# Fitting a nanobody to a DUF3303 protein

Our starting design is a nanobody: DVQLVESGGGLVQAGGSLRLSCAASGFIFRNTIMYWGRQAPGKGREWVSGILLLTDFTAYAKSVKGRFTISRDNAKNTLYLQMNNLKPEDTALYYCARTELSNLGNSYWGQGTQVTVSS

Its target is a DUF3303 domain-containing protein from Cytophagales: MDLHTFKQLHQTEQGIRLAQAGHHLADRAEHGCRLQLFAFGDFYAEVWRLVGEERVLFINPFQNPAQLQPWLEAVQLPGEWA

Co-folded model of the target and the binder:
Amino acid sequence: MDLHTFKQLHQTEQGIRLAQAGHHLADRAEHGCRLQLFAFGDFYAEVWRLVGEERVLFINPFQNPAQLQPWLEAVQLPGEWA
Amino acid sequence: DVQLVESGGGLVQAGGSLRLSCAASGFIFRNTIMYWGRQAPGKGREWVSGILLLTDFTAYAKSVKGRFTISRDNAKNTLYLQMNNLKPEDTALYYCARTELSNLGNSYWGQGTQVTVSS
């Protein structure tokens, strides 16, 4: 399934497809939200949830690798962070 | 158990090069984001570079971009940092890290390898 086809799915179906065949790559937090990054076919998807909630707020599918930049910079190390 | 072991540090003159290695075990290497970080004496930890191992997408701190290259060898479960044109300000303990694949997200990191760049 390519990005164009995935974008046409209802959000509930997008979530089901990511849960079944997506490749969970990372988690991160951003201002009251928890984000999950998936690889799916030849594109990526961010799944956004409010902290403390199981319901998906929205799903951001993308192919532009510039959108990966925050994920590669977002490291939570043990101890203090400078 | 996740285990990360850095090696390849040493003493080098300014302008020189070193290649750091990070041997990884205890997890499936191919499906994670890995990082190099460093800590100079008396300073906080600094992010240096990251790589998404699935696709080789990389990012670098501004201070090292163009001089350092992150890479991997999936067959050896090993992450590398090629450091060229080293400067005295690159002197630090270098460590590799990975993000924990959980909702809370903890990082695992090694003990580090010392890099000392003399002027």
């Amino acid at each position: 399934m390519d990005l164009h086809t995935f974008k046409q799915l209802h959000q509930t179906e997008q979530g089901i497809r990511l849960a079944q065949a997506g490749h969970h790559l990372a988690d991160r937090a951003e201002h009251g939200c928890r984000l999950q990054l998936f690889a799916f076919g030849d594109f990526y998807a961010e799944v956004w949830r409010l902290v403390g909630e199981e319901r998906v707020l929205f799903i951001n599918p993308f192919q532009n690798p510039a959108q990966l930049q925050p994920w590669l910079e977002a490291v939570q190390l043990p101890g203090e962070w400078a | 158990d996740v285990q990360l072991v850095e090696s390849g540090g040493g003493l080098v003159q300014a302008g020189g090069s070193l290649r750091l290695s990070c041997a990884a075990s205890g997890f499936i290497f191919r499906n994670t984001i890995m990082y190099w970080g460093r800590q100079a004496p008396g300073k906080g930890r600094e992010w240096v570079s990251g790589i998404l191992l699935l696709t080789d997408f990389t990012a670098y701190a501004k201070s090292v971009k163009g001089r350092f290259t992150i890479s991997r060898d999936n067959a050896k479960n090993t992450l590398y940092l090629q450091m060229n044109n080293l400067k005295p300000e690159d002197t630090a303990l270098y460590y590799c890290a990975r993000t924990e694949l959980s909702n809370l997200g903890n990082s695992y990191w090694g003990q580090g390898t010392q890099v000392t760049v003399s002027s």

Nothing here is measured: structures and binding effects are all computed predictions. Numbering runs sequentially along each chain, rather than by an antibody scheme.

The binder's Ile33, Tyr35, Trp47, Phe57 and Ala59 gather around Leu72 on a target helix, with Tyr35 and Trp47 also hydrogen-bonding to target backbone. Binder Leu52 and Thr99 reach the target's strands, while framework residues meet a target loop at Leu77 and Pro78. Each mutant is built on and compared with the working design, the best so far.

## 1. Asn106→Asp

Q: Would Asn106→Asp strengthen the binder's grip?

A: No, it weakens the predicted grip. This CDR3 asparagine has no stable target contact, and the mutant cannot be placed reliably, so the cost of adding negative charge is unexplained.

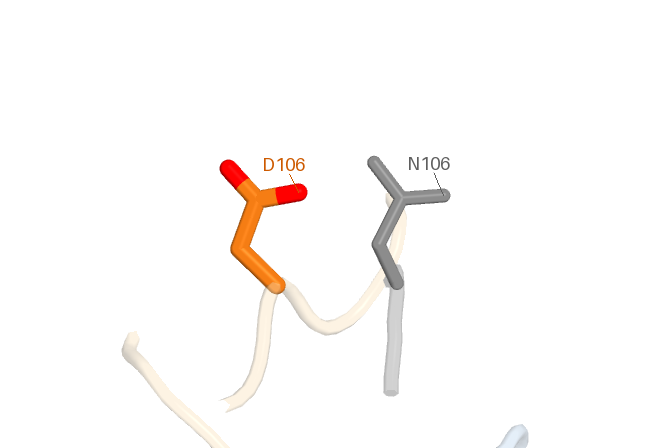
Asn106→Asp, old side chain gray and new orange; target residues, blue elsewhere, are too distant to appear. These views use one predicted model apiece and draw its polar contacts as dashes; some don't hold up in repeat predictions, and the text doesn't count them.

## 2. Tyr35→Met + Ala59→Ile + Ser102→His

Q: Is this mutant predicted to be the better binder?

A: No, predicted worse. Its placement is uncertain, but methionine lacks the hydroxyl that CDR1's Tyr35 offers the backbone of target Trp71 and Ala74. Added bulk near target Leu72 and Asp27 could also contribute.

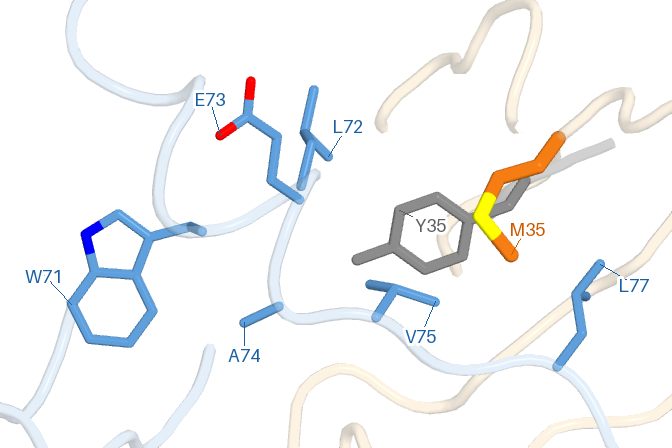
Tyr35→Met beside target Trp71, Leu72, Ala74 and Val75.

## 3. Asn31→Asp

Q: Your verdict on Asn31→Asp: help, hindrance or neither?

A: Neither, by prediction. In CDR1, asparagine grazes target His23, whereas aspartate rests against it and forms a hydrogen bond. Meanwhile, binder Tyr95 loses target Leu77. We keep asparagine.

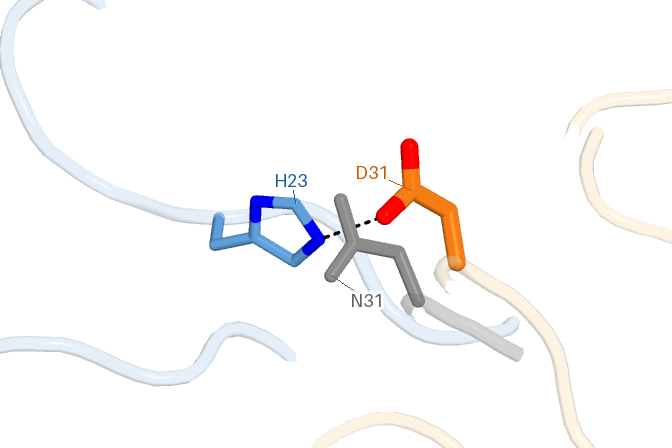
Asn31→Asp beside target His23.

## 4. Thr32→Ile

Q: Does Thr32→Ile do anything to binding?

A: Yes, it weakens predicted binding. This CDR1 threonine only brushes target Leu25. Isoleucine is larger and lacks a hydroxyl, but without a dependable model the cause stays open.

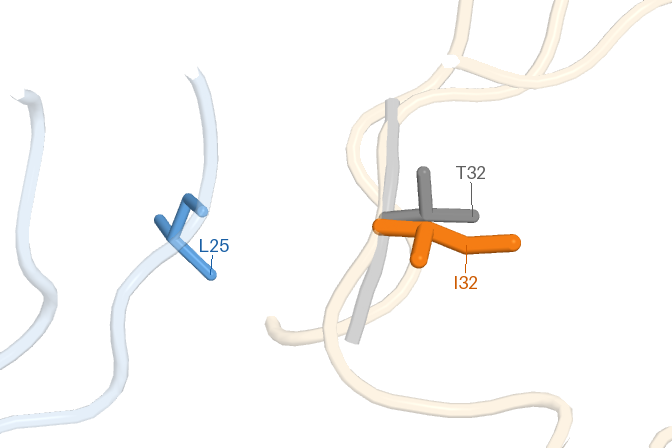
Thr32→Ile near target Leu25.

## 5. Asn31→Phe + Asp56→Gly + Phe57→Tyr

Q: Quick check on these three: gain, loss or wash?

A: A predicted gain. Phe31 now lies against target His23, plausibly a good pairing of rings. In CDR2, position 56 still has no lasting contact, and Tyr57 keeps target Pro65, Leu68 and Leu72. Binder Leu104 also picks up target Arg34. Credit cannot be divided, and all three substitutions enter the working design.

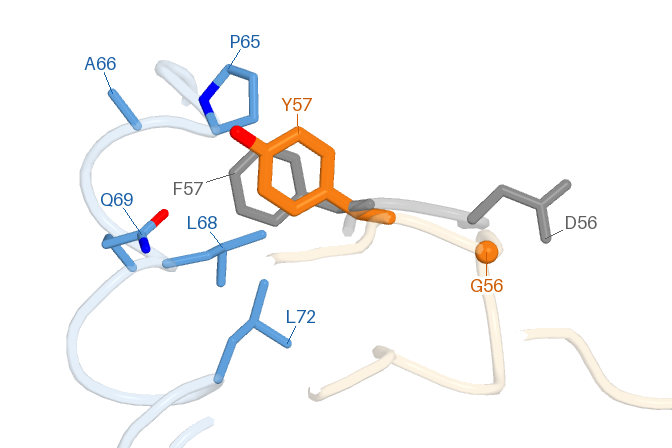
Phe57→Tyr + Asp56→Gly with target Pro65, Leu68 and Leu72.

## 6. Leu101→Asp

Q: Would Leu101→Asp tighten the grip?

A: No, predicted binding stays roughly level. Both CDR3 side chains touch target His24. Aspartate sits near the like-charged target Asp27, perhaps offsetting a hydrogen bond gained between binder Tyr35 and target Ala74. Leucine stays.

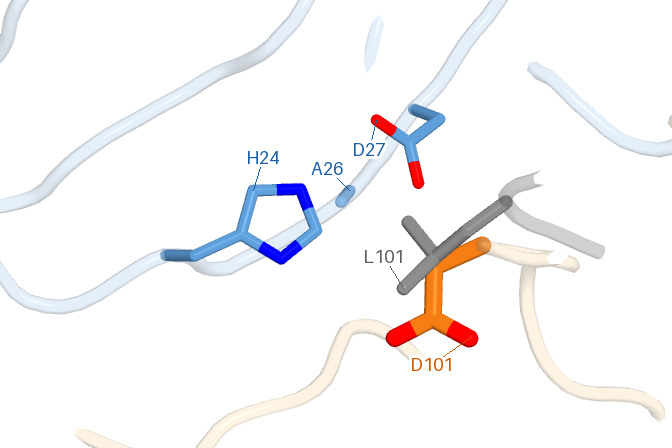
Leu101→Asp with target His24, Ala26 and Asp27.

## 7. Leu52→Tyr + Ala59→Val + Leu101→Met

Q: Is this combination expected to bind better?

A: No, predicted far worse. Binder Leu52 meets target Tyr44 and Leu68, and binder Ala59 meets target Leu72, so larger residues may crowd this patch. No trustworthy structure emerges, and the methionine could share the blame.

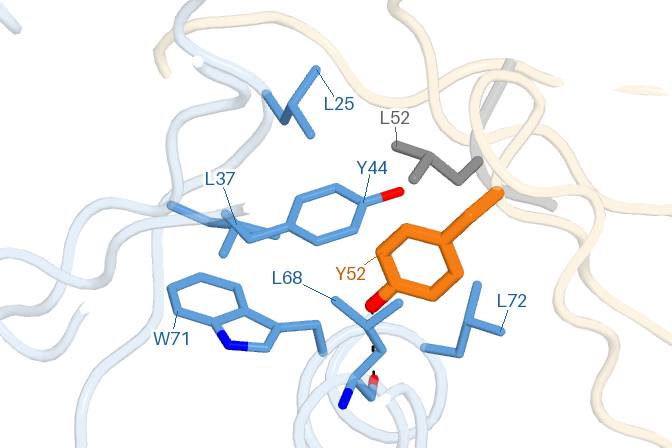
Leu52→Tyr among target Leu25, Tyr44, Leu68 and Leu72.

## 8. Gly50→Ala

Q: Is Gly50→Ala a help, a hindrance or neither?

A: A large predicted hindrance. CDR2's Gly50 just reaches target Leu72. There may be no room for even a methyl group, or the backbone may need glycine's flexibility; the model is too uncertain to decide.

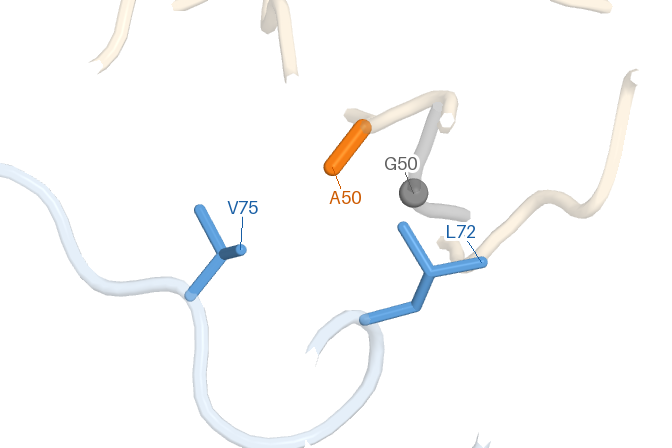
Gly50→Ala near target Leu72 and Val75.

## 9. Ile33→Met + Tyr35→Met + Gly105→His

Q: Do these substitutions affect binding at all?

A: Yes, predicted binding falls sharply. Binder Ile33 and Tyr35 normally hold target Trp71 and Leu72, while Gly105 skims target Gln76. Flexible methionines may fit the helix poorly, though no reliable complex confirms this or clears the histidine.

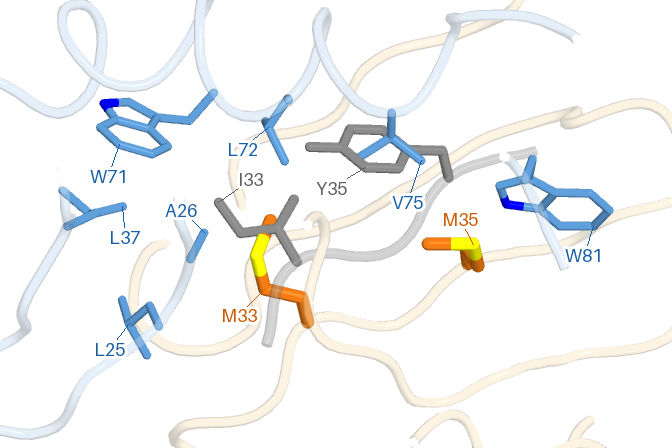
Ile33→Met + Tyr35→Met with target Trp71, Leu72 and Val75.

## 10. Tyr57→Met + Ala59→Leu + Gly105→Gln

Q: Gain, loss or wash for this trio?

A: A heavy predicted loss. It removes the ring covering target Pro65, Leu68 and Leu72 and enlarges two small residues. Any of these could spoil the fit, and the mutant's position is unresolved.

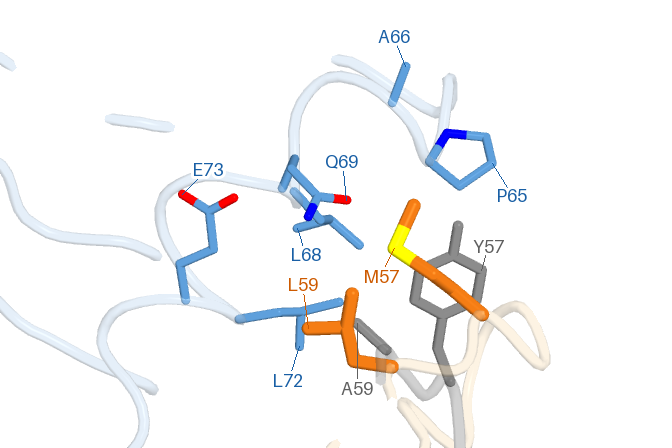
Tyr57→Met + Ala59→Leu with target Pro65, Leu68 and Leu72.

## 11. Leu101→Lys

Q: Would Leu101→Lys strengthen the hold?

A: Yes, it greatly strengthens predicted binding. Leucine simply leans on target His24; lysine also hydrogen-bonds to its backbone and reaches target Leu25. Binder Glu100 and Ser102 gain backbone hydrogen bonds with target Asp27, although Leu104 leaves target Arg34. Lysine's long, amine-tipped chain seems to settle CDR3 along this strand. It joins the working design.

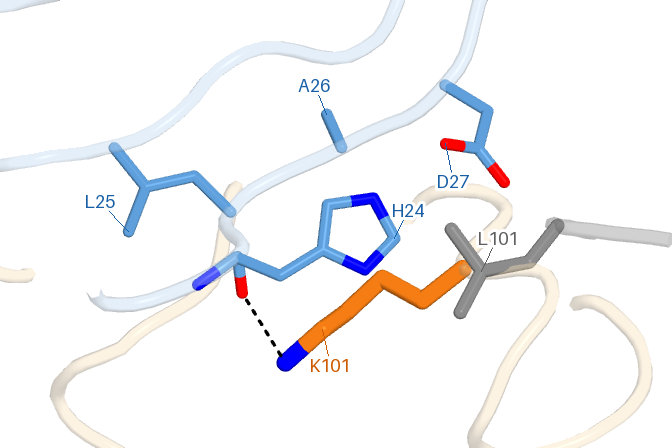
Leu101→Lys along target His24 through Asp27.

## 12. Tyr35→Met

Q: Does Tyr35→Met alone make the better binder?

A: No, predicted much worse. Tyrosine hydrogen-bonds to target Trp71's backbone and covers target Leu72 and Val75. Methionine holds none of these, and binder Trp47 loses Val75 too. Ring and hydroxyl probably both matter.

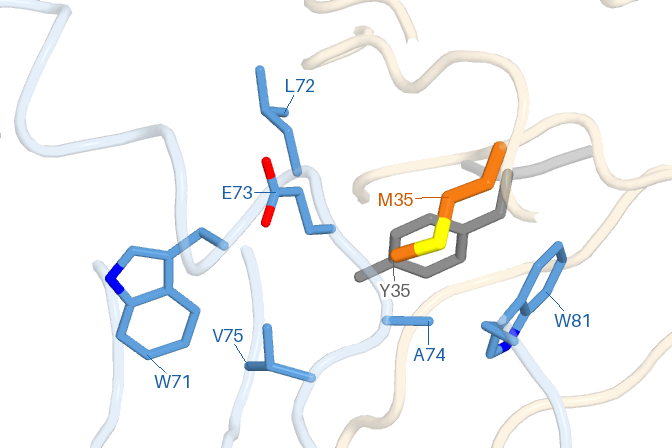
Tyr35→Met with target Trp71, Leu72 and Val75.

## 13. Ile51→Val

Q: What is your verdict on Ile51→Val: help, hindrance or neither?

A: Neither, really, in the prediction. Either CDR2 side chain merely grazes target Leu72. Binder Tyr35 and Arg45 gain hydrogen bonds to target backbone without evident benefit, so isoleucine stays.

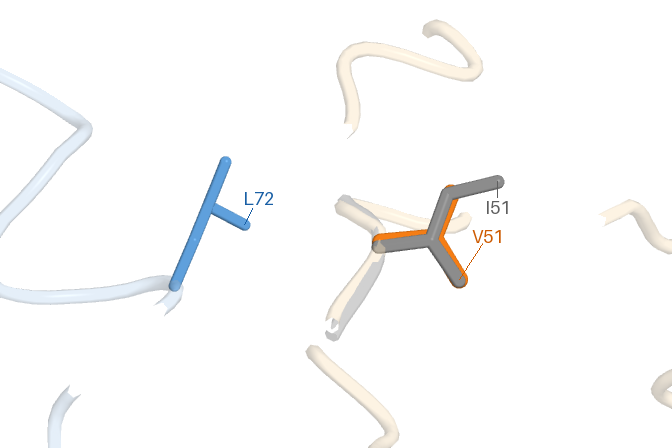
Ile51→Val near target Leu72.

## 14. Thr55→Gly + Glu100→Asp + Lys101→Leu

Q: Does this set do anything to binding?

A: Yes, it greatly weakens modelled binding. The complex is uncertain, but giving up lysine's bond to target His24 is a likely contributor. Trimming side chains near target Tyr44 and Asp27 may add to the cost.

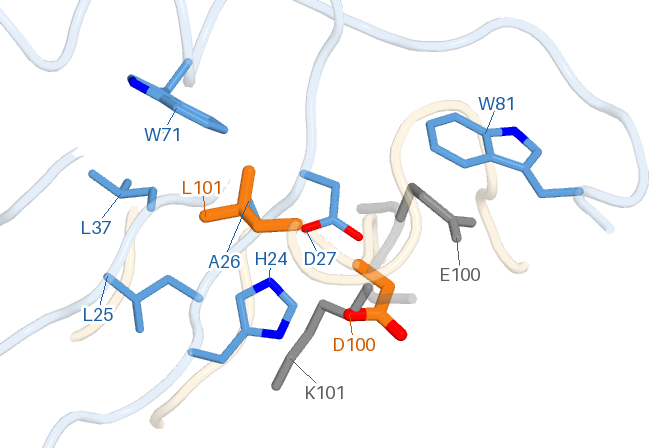
Lys101→Leu + Glu100→Asp, overlaid on the earlier pose, with target His24 through Asp27.

## 15. Phe31→Tyr + Leu54→Ile + Lys101→Val

Q: Another quick check: gain, loss or wash?

A: A large computed loss. Tyr31 retains target His23, while Ile54 loses a faint contact with target Ala39. Val101 touches target Asp27 instead of His24 and Leu25, and its neighbours' hydrogen bonds to Asp27 vanish. That implicates valine without isolating it.

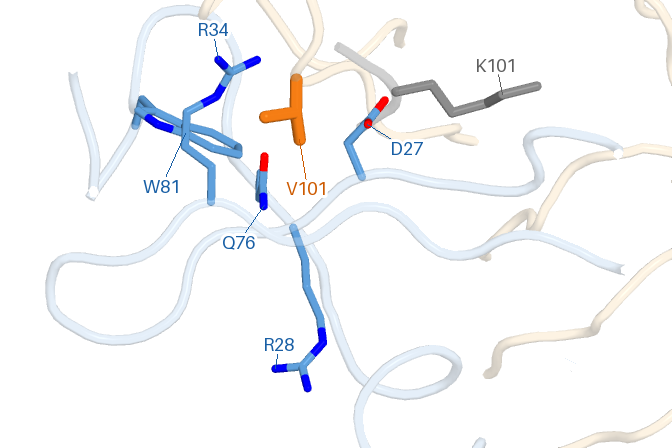
Lys101→Val, old binder overlaid on the new pose, with target Asp27, Arg28 and Arg34.

## 16. Leu54→Tyr

Q: Would Leu54→Tyr improve the grip?

A: No, the predicted grip is far weaker. In CDR2, tyrosine presses on target Ala39, which leucine hardly reaches, yet binder Glu100 and Ser102 lose their bonds to target Asp27. The bulky ring may shift the binder at CDR3's expense.

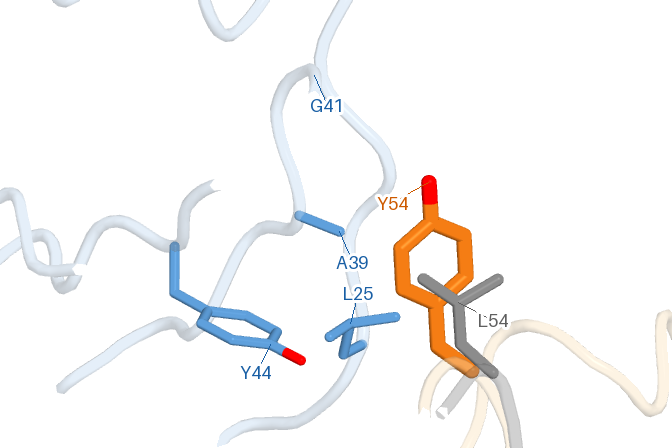
Leu54→Tyr with target Leu25, Ala39 and Tyr44.

## 17. Asn106→Val

Q: Is the Asn106→Val mutant predicted to bind better?

A: No, predicted worse. Neither residue engages the target consistently, and binder Ile33 and Trp47 actually gain contacts, so the interface does not explain the decline.

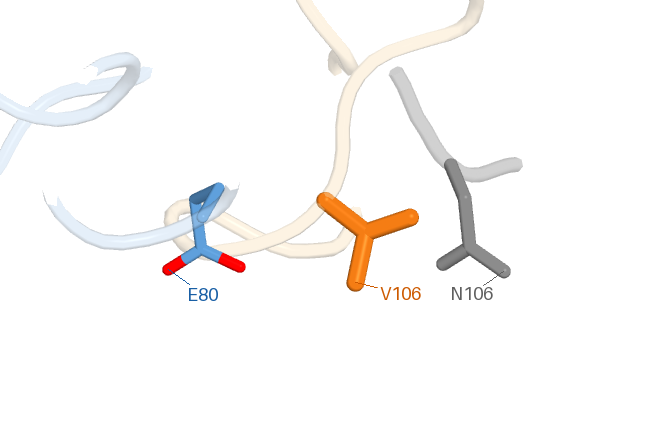
Asn106→Val, old binder overlaid on the new pose, with target Glu80.

## 18. Leu52→Ile

Q: Would you call Leu52→Ile a help, a hindrance or neither?

A: A predicted help. Isoleucine keeps target Tyr44 and trades target Leu25 for Leu68 and Leu72. Binder Ile33 exchanges target Leu72 for Ala26, while binder Trp47 gains target Leu72 and Leu54 gains target His23. Branching nearer the backbone apparently suits this hydrophobic patch without adding volume. We keep it.

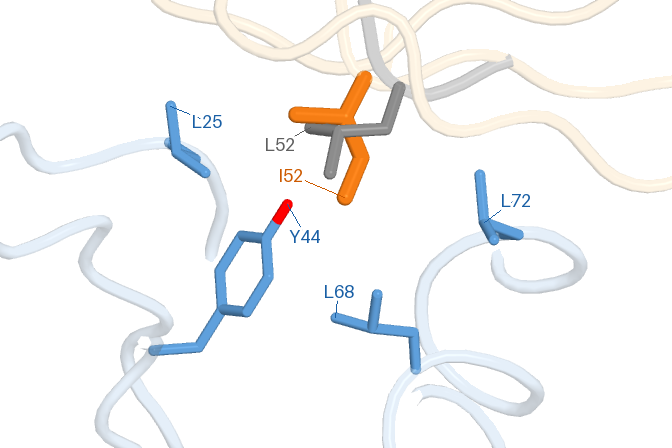
Leu52→Ile among target Leu25, Tyr44, Leu68 and Leu72.

## What this target wants

The best design carries Asn31→Phe + Leu52→Ile + Asp56→Gly + Phe57→Tyr + Leu101→Lys. It is predicted to bind far better than the start, with moderate confidence in its interface.

Final sequence: DVQLVESGGGLVQAGGSLRLSCAASGFIFRFTIMYWGRQAPGKGREWVSGIILLTGYTAYAKSVKGRFTISRDNAKNTLYLQMNNLKPEDTALYYCARTEKSNLGNSYWGQGTQVTVSS

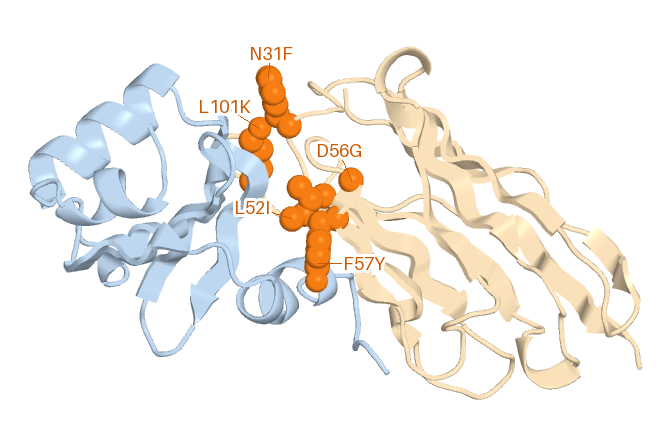
The final complex, target pale blue and binder pale orange, with changed side chains as orange spheres.

The predictions favor a close hydrophobic fit around target Leu68, Trp71 and Leu72. The binder supplies it with branched Ile33 and Ile52, aromatic Tyr35, Trp47 and Tyr57, and small Gly50 and Ala59; Tyr35 and Trp47 also hydrogen-bond to target backbone. Along the target strand from His23 to Asp27, they favor binder Lys101, with its neighbours bonded to Asp27. Support for binder Phe31, Ile33, Tyr57 and Ala59 comes only from contacts and combined substitutions.

In the binder, they argue against methionine at 35, alanine at 50, tyrosine at 54 and giving up Lys101. They also favor keeping Thr32 and Asn106, even though both have little contact with the target.